A tyrosine on a loop of sarcosine oxidase subunit gamma, from Hyphomicrobiales, lies at the heart of the site addressed by this nanobody.

Target sequence: MAENAKKPSEGLEPSEGLTPPERRTPLALRQSVEGAPGTLRLAETPFAGKFILRLDPARGGEAFREAAGLDLPAAPLMSVVNGERVVFWLGPDEFLLLVPEAEAAAFAEGVEKGLAGEHHQLVDVSDYYTAIEISGRKAREALMKLTTLDLHPRGFPVGCVAGSNFARAQGWLWLEHGEEETARFRLYVRWSMADYLWCVLADAGREWGVPEQIPAADETFLTESVHSKKA

Starting nanobody: EVQLVESGGGLVQPGGSLTLSCAASGFTVSDYIMAWYRQAPGKKRELVAAIENDGYPEYMDSVKGRFTISRDNAKNSVYLQMNSLRAEDTAVYYCARVNLGRRASISWGQGTLVTVSS

This is the structural model for those sequences.
């Protein structure tokens, strides 16, 4: 029997790829920038489905693997990758799930169905975080100017993910692939700090020719004055 | 016990205005991201506007400049002022408490219907 009414957490329907009103991150108008060839490149990654999963892996890990097609990371600083699906360890029972935007609704529905018998929470955070790709042979050095994380390859190998502050922004840093000379990081940050961090990362790369990035003029007051003139 | 009670929905003509209210109890609204989502028939629930712990607002592009989210900490309430309403704004609107900390969660209200029709 079909349910009597839609619950607030249900009813995901495909938009069929038609052009809904544009979803924009705070970085939507930022084009990628690069210093001298191969040194440091910054880009916003494409939209992705981003979900925080709370689940006891000892109880529900098998059900998750069956539903999602990949294991949960078993230890701190780990990620697990299968194709374009990625899972970060955030804590003993907390994980960030990353999937291509096009499959995000079906993925979330499948996970919810597969975990129906397990105590869990799945929270769609797609519209609260964005990611900055930081790549090149100076990527580690640029990041080290901003964080206290030990980013030496022995201490932060491929697949490593860690939370830290990057200058004044908290974020999750992931080394997606690449040896030191070709490293590619993604830094996941809250929307409210994304433009700030973009500009600070570009400044960290100035010595290698990364163009200066002017802070967006789109500042708002902390309360209801969203229509105020921006500085 | 967390409760979110929305009000202020109704029928309005294109170009009209409505103010949605969300009375919260069982928690302090300034400790969380508070948000409005909407779900149109046949569509997924989507974020419309959010107000961060520090009061910073975010909007989806299609409502930017027309909708304003605000928070009254003394009344423990969140509002969505909707101006210049269009037919595509027709949906059930949900107030949400969003926690992105260690125990991430979204708590939902029951929703209030907004119909924009001539």
């Amino acid at each position: 029997m079909a349910e009597n009414a839609k619950k607030p957490s249900e009813g995901l329907e495909p938009s069929e790829g038609l052009t809904p009103p544009e979803r924009r991150t705070p970085l939507a108008l930022r084009q990628s920038v690069e210093g001298a060839p191969g040194t440091l490149r910054l880009a916003e990654t494409p939209f992705a489905g981003k979900f925080i999963l709370r689940l006891d892996p000892a109880r529900g890990g098998e059900a998750f693997r069956e539903a999602a097609g990949l294991d949960l990371p078993a230890a701190p600083l780990m990620s697990v990758v299968n194709g374009e699906r990625v899972v970060f360890w955030l804590g003993p029972d907390e994980f960030l799930l990353l999937v291509p935007e096009a499959e995000a609704a079906a993925f979330a529905e499948g996970v919810e169905k597969g975990l129906a018998g397990e105590h869990h929470q799945l929270v769609d955070v797609s519209d609260y975080y964005t990611a900055i790709e930081i790549s090149g042979r100076k990527a580690r050095e640029a990041l080290m100017k901003l964080t206290t994380l030990d980013l030496h390859p022995r201490g932060f190998p491929v697949g490593c993910v860690a939370g830290s502050n990057f200058a004044r922004a908290q974020g999750w840093l992931w080394l997606e692939h690449g040896e030191e000379e070709t490293a590619r990081f993604r830094l996941y940050v809250r929307w409210s700090m994304a433009d700030y961090l973009w500009c600070v990362l570009a400044d960290a790369g100035r010595e290698w020719g990364v163009p200066e990035q002017i802070p967006a003029a789109d500042e708002t007051f902390l309360t209801e004055s969203v229509h105020s003139k921006k500085a | 016990e967390v409760q979110l009670v929305e009000s202020g929905g109704g029928l309005v003509q294109p170009g009209g205005s409505l103010t949605l209210s969300c009375a919260a109890s069982g928690f302090t609204v300034s400790d969380y991201i508070m948000a409005w989502y909407r779900q149109a028939p046949g569509k997924k629930r989507e974020l419309v506007a959010a107000i961060e712990n520090d009061g910073y607002p975010e909007y989806m592009d299609s409502v930017k400049g027309r909708f304003t989210i605000s928070r009254d900490n003394a009344k423990n309430s969140v509002y969505l002022q909707m101006n210049s309403l269009r037919a595509e704004d027709t949906a059930v609107y949900y107030c949400a408490r969003v926690n992105l900390g260690r125990r991430a969660s979204i708590s939902w209200g029951q929703g209030t219907l907004v119909t924009v029709s001539s």

That tyrosine, target Y128, meets binder I33, Y37, L47, V98 and L100. Numbering runs sequentially along each chain, following no antibody scheme. All structures and binding changes are computed, not measured in a laboratory. Each mutant is made from, and compared with, the incumbent, the best design so far.

Q: Does R to P at position 102 make the nanobody bind better?

A: Yes, predicted binding rises sharply, and this mutant becomes the incumbent. The CDR3 arginine forms a salt bridge with target E94, which proline only grazes. The pose shifts, and the contacts do not explain the gain; proline may stiffen the loop in a useful shape.

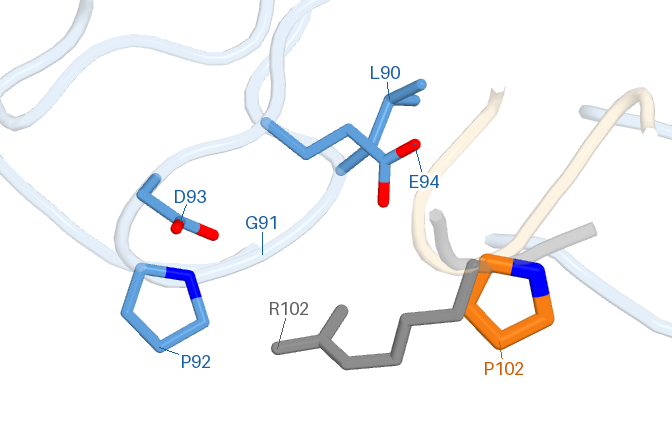
R (gray) to P (orange) at position 102, with target residues L90 to E94 in blue. Here and below, any dashes link polar atoms that lie close in one sampled model; only those that persist from model to model count as bonds in the text.

Q: Assume D to E at position 54 and E to T at position 58 are introduced. Is binding predicted to drop?

A: Yes, it is predicted to drop, so the incumbent stays. In CDR2, neither residue at 54 holds a steady contact, while threonine at 58 gives up glutamate's packing against target W191. That loss is a plausible cause, though the mutations are not separated.

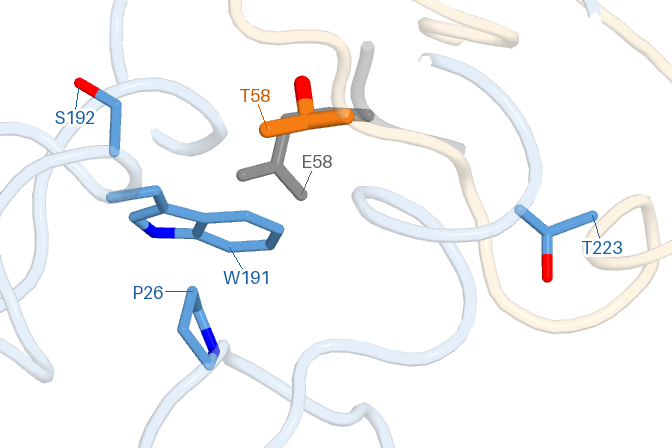
E to T at position 58, with target P26, W191, S192 and T223.

Q: Is the binder improved by L to M at position 100?

A: It appears not; predicted binding worsens greatly. This CDR3 leucine nestles among target V125, Y128, Y129 and R190. With methionine, the binder cannot be placed reliably, suggesting that a longer, more flexible chain suits the pocket poorly.

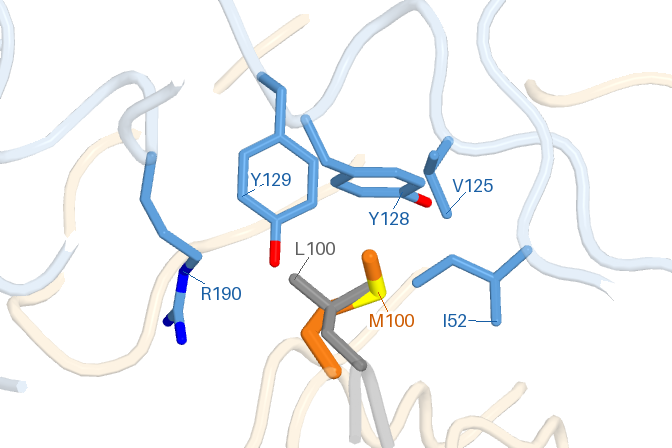
L to M at position 100, with target I52, V125, Y128, Y129 and R190.

Q: Are Y to M at position 59 and A to I at position 104 together affinity-enhancing, affinity-reducing or neutral?

A: Affinity-reducing, by prediction. CDR2 position 59 makes no lasting contact either way. In CDR3, isoleucine keeps alanine's contact with target I52 and backbone hydrogen bond to E94, and also reaches W172. But the pose moves: binder K44 gains a salt bridge while I33, Y56 and L100 lose packing. The added bulk may displace the binder.

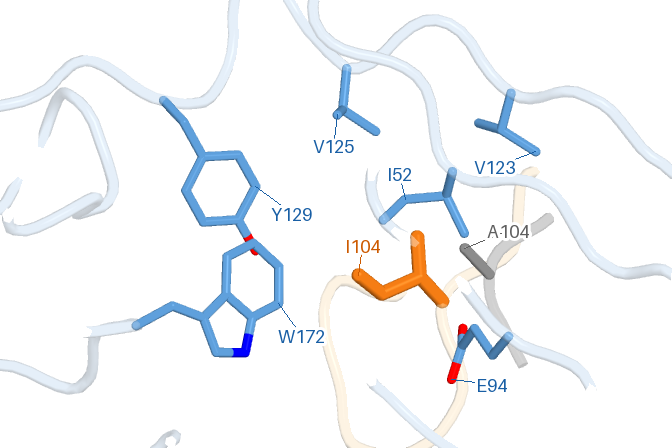
A to I at position 104, with target residues including I52, E94 and W172.

Q: Does the mutant with P to L at position 57 and S to D at position 105 show enhanced affinity?

A: Yes, modelled affinity is enhanced, and both mutations carry forward. The CDR2 leucine brushes target T223, where proline had no steady partner. The CDR3 aspartate hydrogen-bonds to target Q121, which serine only skimmed, and binder Y56 settles against target W191. Either mutation could be responsible.

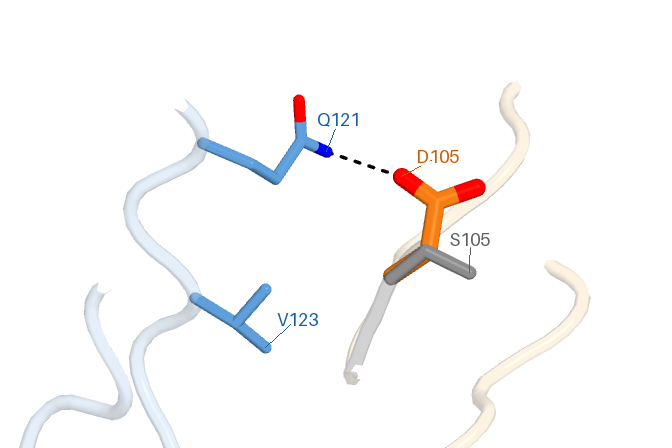
S to D at position 105, with target Q121 and V123.

Q: Do Y to S at position 56 and E to R at position 58 improve binding?

A: No, predicted binding stays about the same, and neither is kept. Serine surrenders most of tyrosine's contact with target W191 and S192. Arginine still lies against W191 and adds a salt bridge to target D127. Loss and gain may cancel.

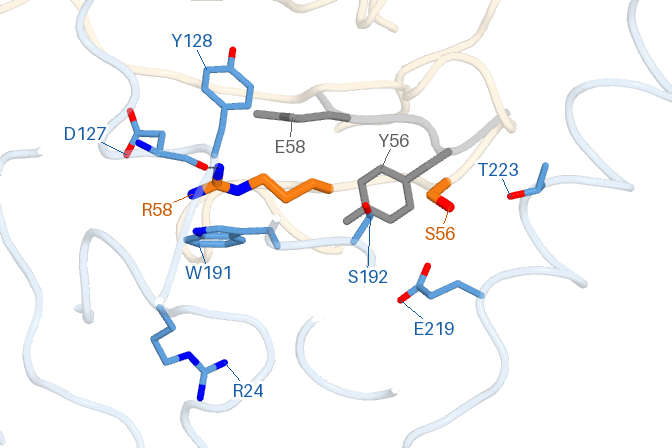
Y to S at position 56 and E to R at position 58, with target residues including D127, W191 and S192.

Q: Suppose A to V at position 50 accompanies E to R at position 58. Is binding predicted to drop?

A: No, it is predicted to rise, giving a new incumbent. Valine in CDR2 rests against target Y128, which alanine hardly reached. Arginine retains the contact with target W191 and hydrogen-bonds to the D127 backbone. Fuller packing and the new bond could both contribute.

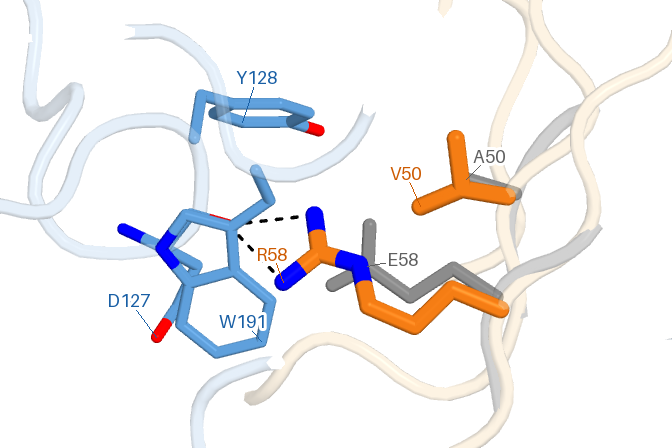
A to V at position 50 and E to R at position 58, with target D127, Y128 and W191, the old binder laid onto the new pose.

Q: Is the binder improved by E to L at position 52 and R to D at position 103?

A: It appears not; computed binding is far worse, and no reliable pose emerges. E52 in CDR2 pairs with target R190 and hydrogen-bonds to S192, neither of which leucine's side chain can do. R103 in CDR3, although close to target R54, pairs with D93, which aspartate would probably repel. Either loss could matter.

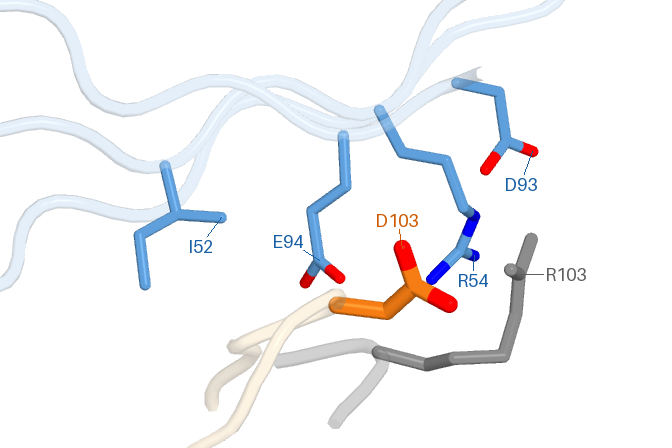
R to D at position 103, laid onto the earlier pose, with target I52, R54, D93 and E94.

Q: Is L to T at position 57 affinity-enhancing, affinity-reducing or neutral?

A: It is predicted to reduce affinity. In the incumbent, this leucine now lies against target T220 and L222. The smaller, more polar threonine holds neither, suggesting that hydrophobic reach toward this loop is useful.

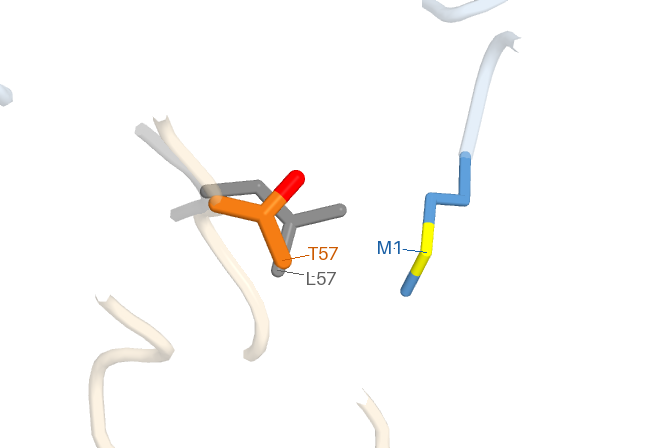
L to T at position 57, with target M1, the old binder laid onto the new pose.

Q: Does L to F at position 100 enhance affinity over the incumbent?

A: No, expected affinity is greatly diminished. Phenylalanine keeps leucine's partners and adds target I52, but the pose shifts. Binder L47 leaves target D127, binder D61 loses its salt bridge to R24, and binder R103 its backbone hydrogen bond to E94. The ring seems to fit only at the expense of other contacts.

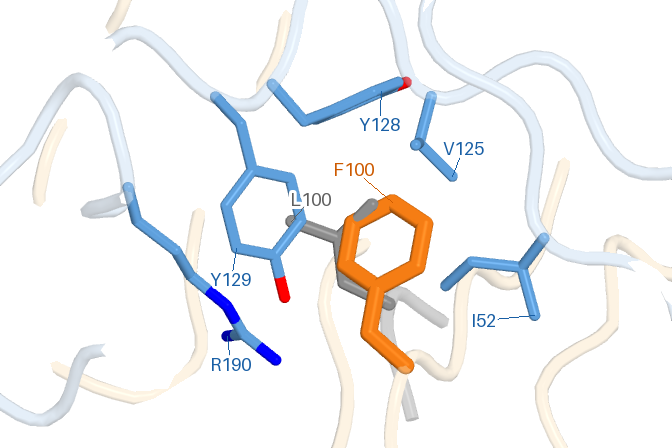
L to F at position 100, with target I52, V125, Y128, Y129 and R190.

Q: Do A to H at position 35 and R to V at position 58 make it bind better?

A: No, it is predicted to bind much worse, with no dependable placement. The CDR1 alanine sits at the edge of target Y128, where histidine might be crowded. Valine cannot reproduce arginine's hydrogen bond to target D127 and may fall short of W191. Their separate effects are unknown.

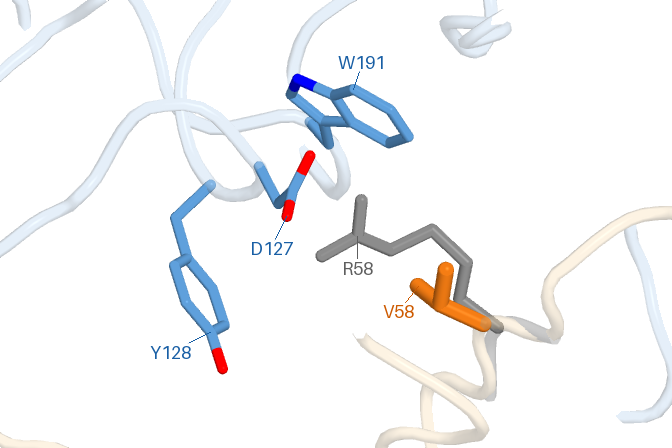
R to V at position 58, laid onto the earlier pose, with target D127, Y128 and W191.

Q: Assume I to L at position 106 is introduced. Is binding predicted to drop?

A: Yes, a drop is predicted. The CDR3 isoleucine sits against target V123, while leucine makes only glancing contact. The two are the same size, so branching probably matters.

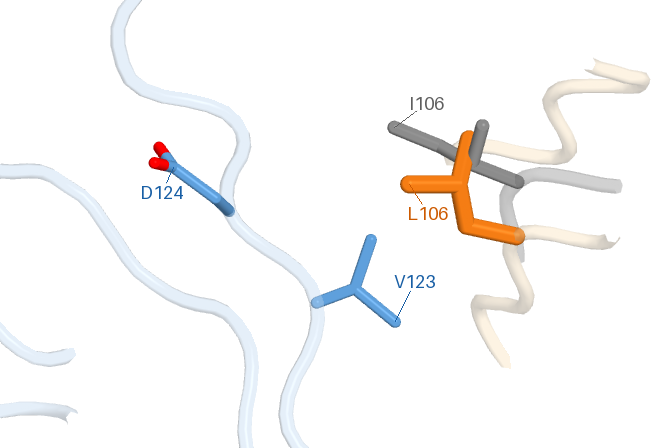
I to L at position 106, with target V123 and D124.

Q: Is the binder improved by E to D at position 52 and R to Y at position 58?

A: It appears not; modelled binding falls steeply. The shorter aspartate keeps the salt bridge to target R190 but loses the bond to S192. Tyrosine keeps target W191 but loses the bond to D127. As the pose shifts, binder D61 loses its salt bridge and binder K64 nears the like-charged target R23. These costs may add up.

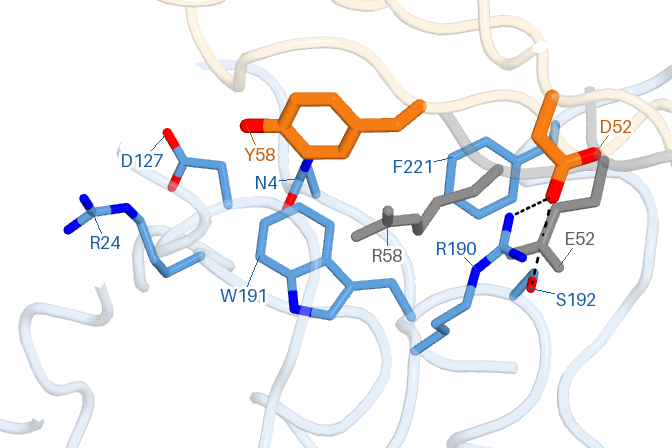
E to D at position 52 and R to Y at position 58, with target residues including D127, R190, W191 and S192.

Q: Does the L to I mutant at position 100 show enhanced affinity?

A: No, predicted affinity is diminished. Isoleucine keeps the same neighbours and adds a backbone hydrogen bond to target Y129, yet binder D61 again loses its salt bridge to target R24. Branching nearer the backbone may tilt the binder.

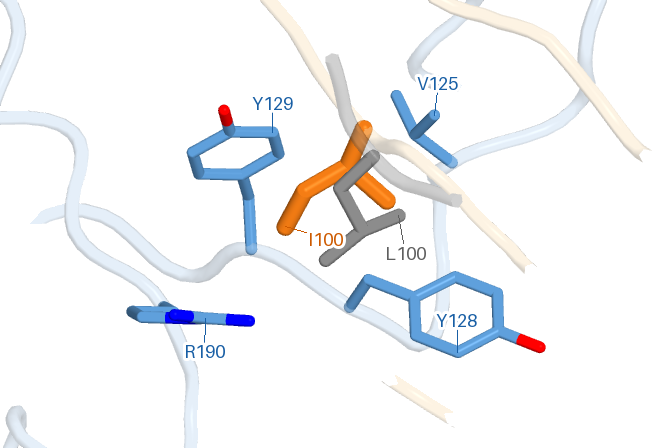
L to I at position 100, with target V125, Y128, Y129 and R190.

Q: Which design is best overall?

A: The incumbent carrying V50, L57, R58, P102 and D105, which is predicted to bind far better than the start.

Its sequence: EVQLVESGGGLVQPGGSLTLSCAASGFTVSDYIMAWYRQAPGKKRELVAVIENDGYLRYMDSVKGRFTISRDNAKNSVYLQMNSLRAEDTAVYYCARVNLGPRADISWGQGTLVTVSS

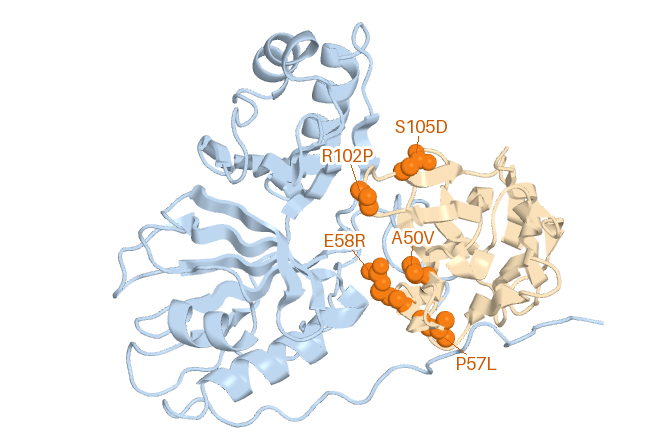
The final complex, target pale blue and binder pale orange, with side chains that differ from the start as orange spheres.

Q: What does this target want from a binder?

A: The predictions favor closely fitted hydrophobic side chains around target Y128, from binder V50, V98 and L100, with a hydrogen bond from Y37. They also favor leucine at 57 against target T220 and L222, isoleucine at 106 against V123, and proline over arginine at 102.

The preferred polar contacts join binder E52 to target R190 and S192, R58 to the D127 backbone, D61 to R24, R103 to D93, and D105 to Q121, though none is tested alone.

The predictions argue against methionine, phenylalanine or isoleucine at 100 and, less certainly, against extra bulk at 35 or 104 and the removal of those polar partners. A new local contact can come with larger losses across the rest of the interface.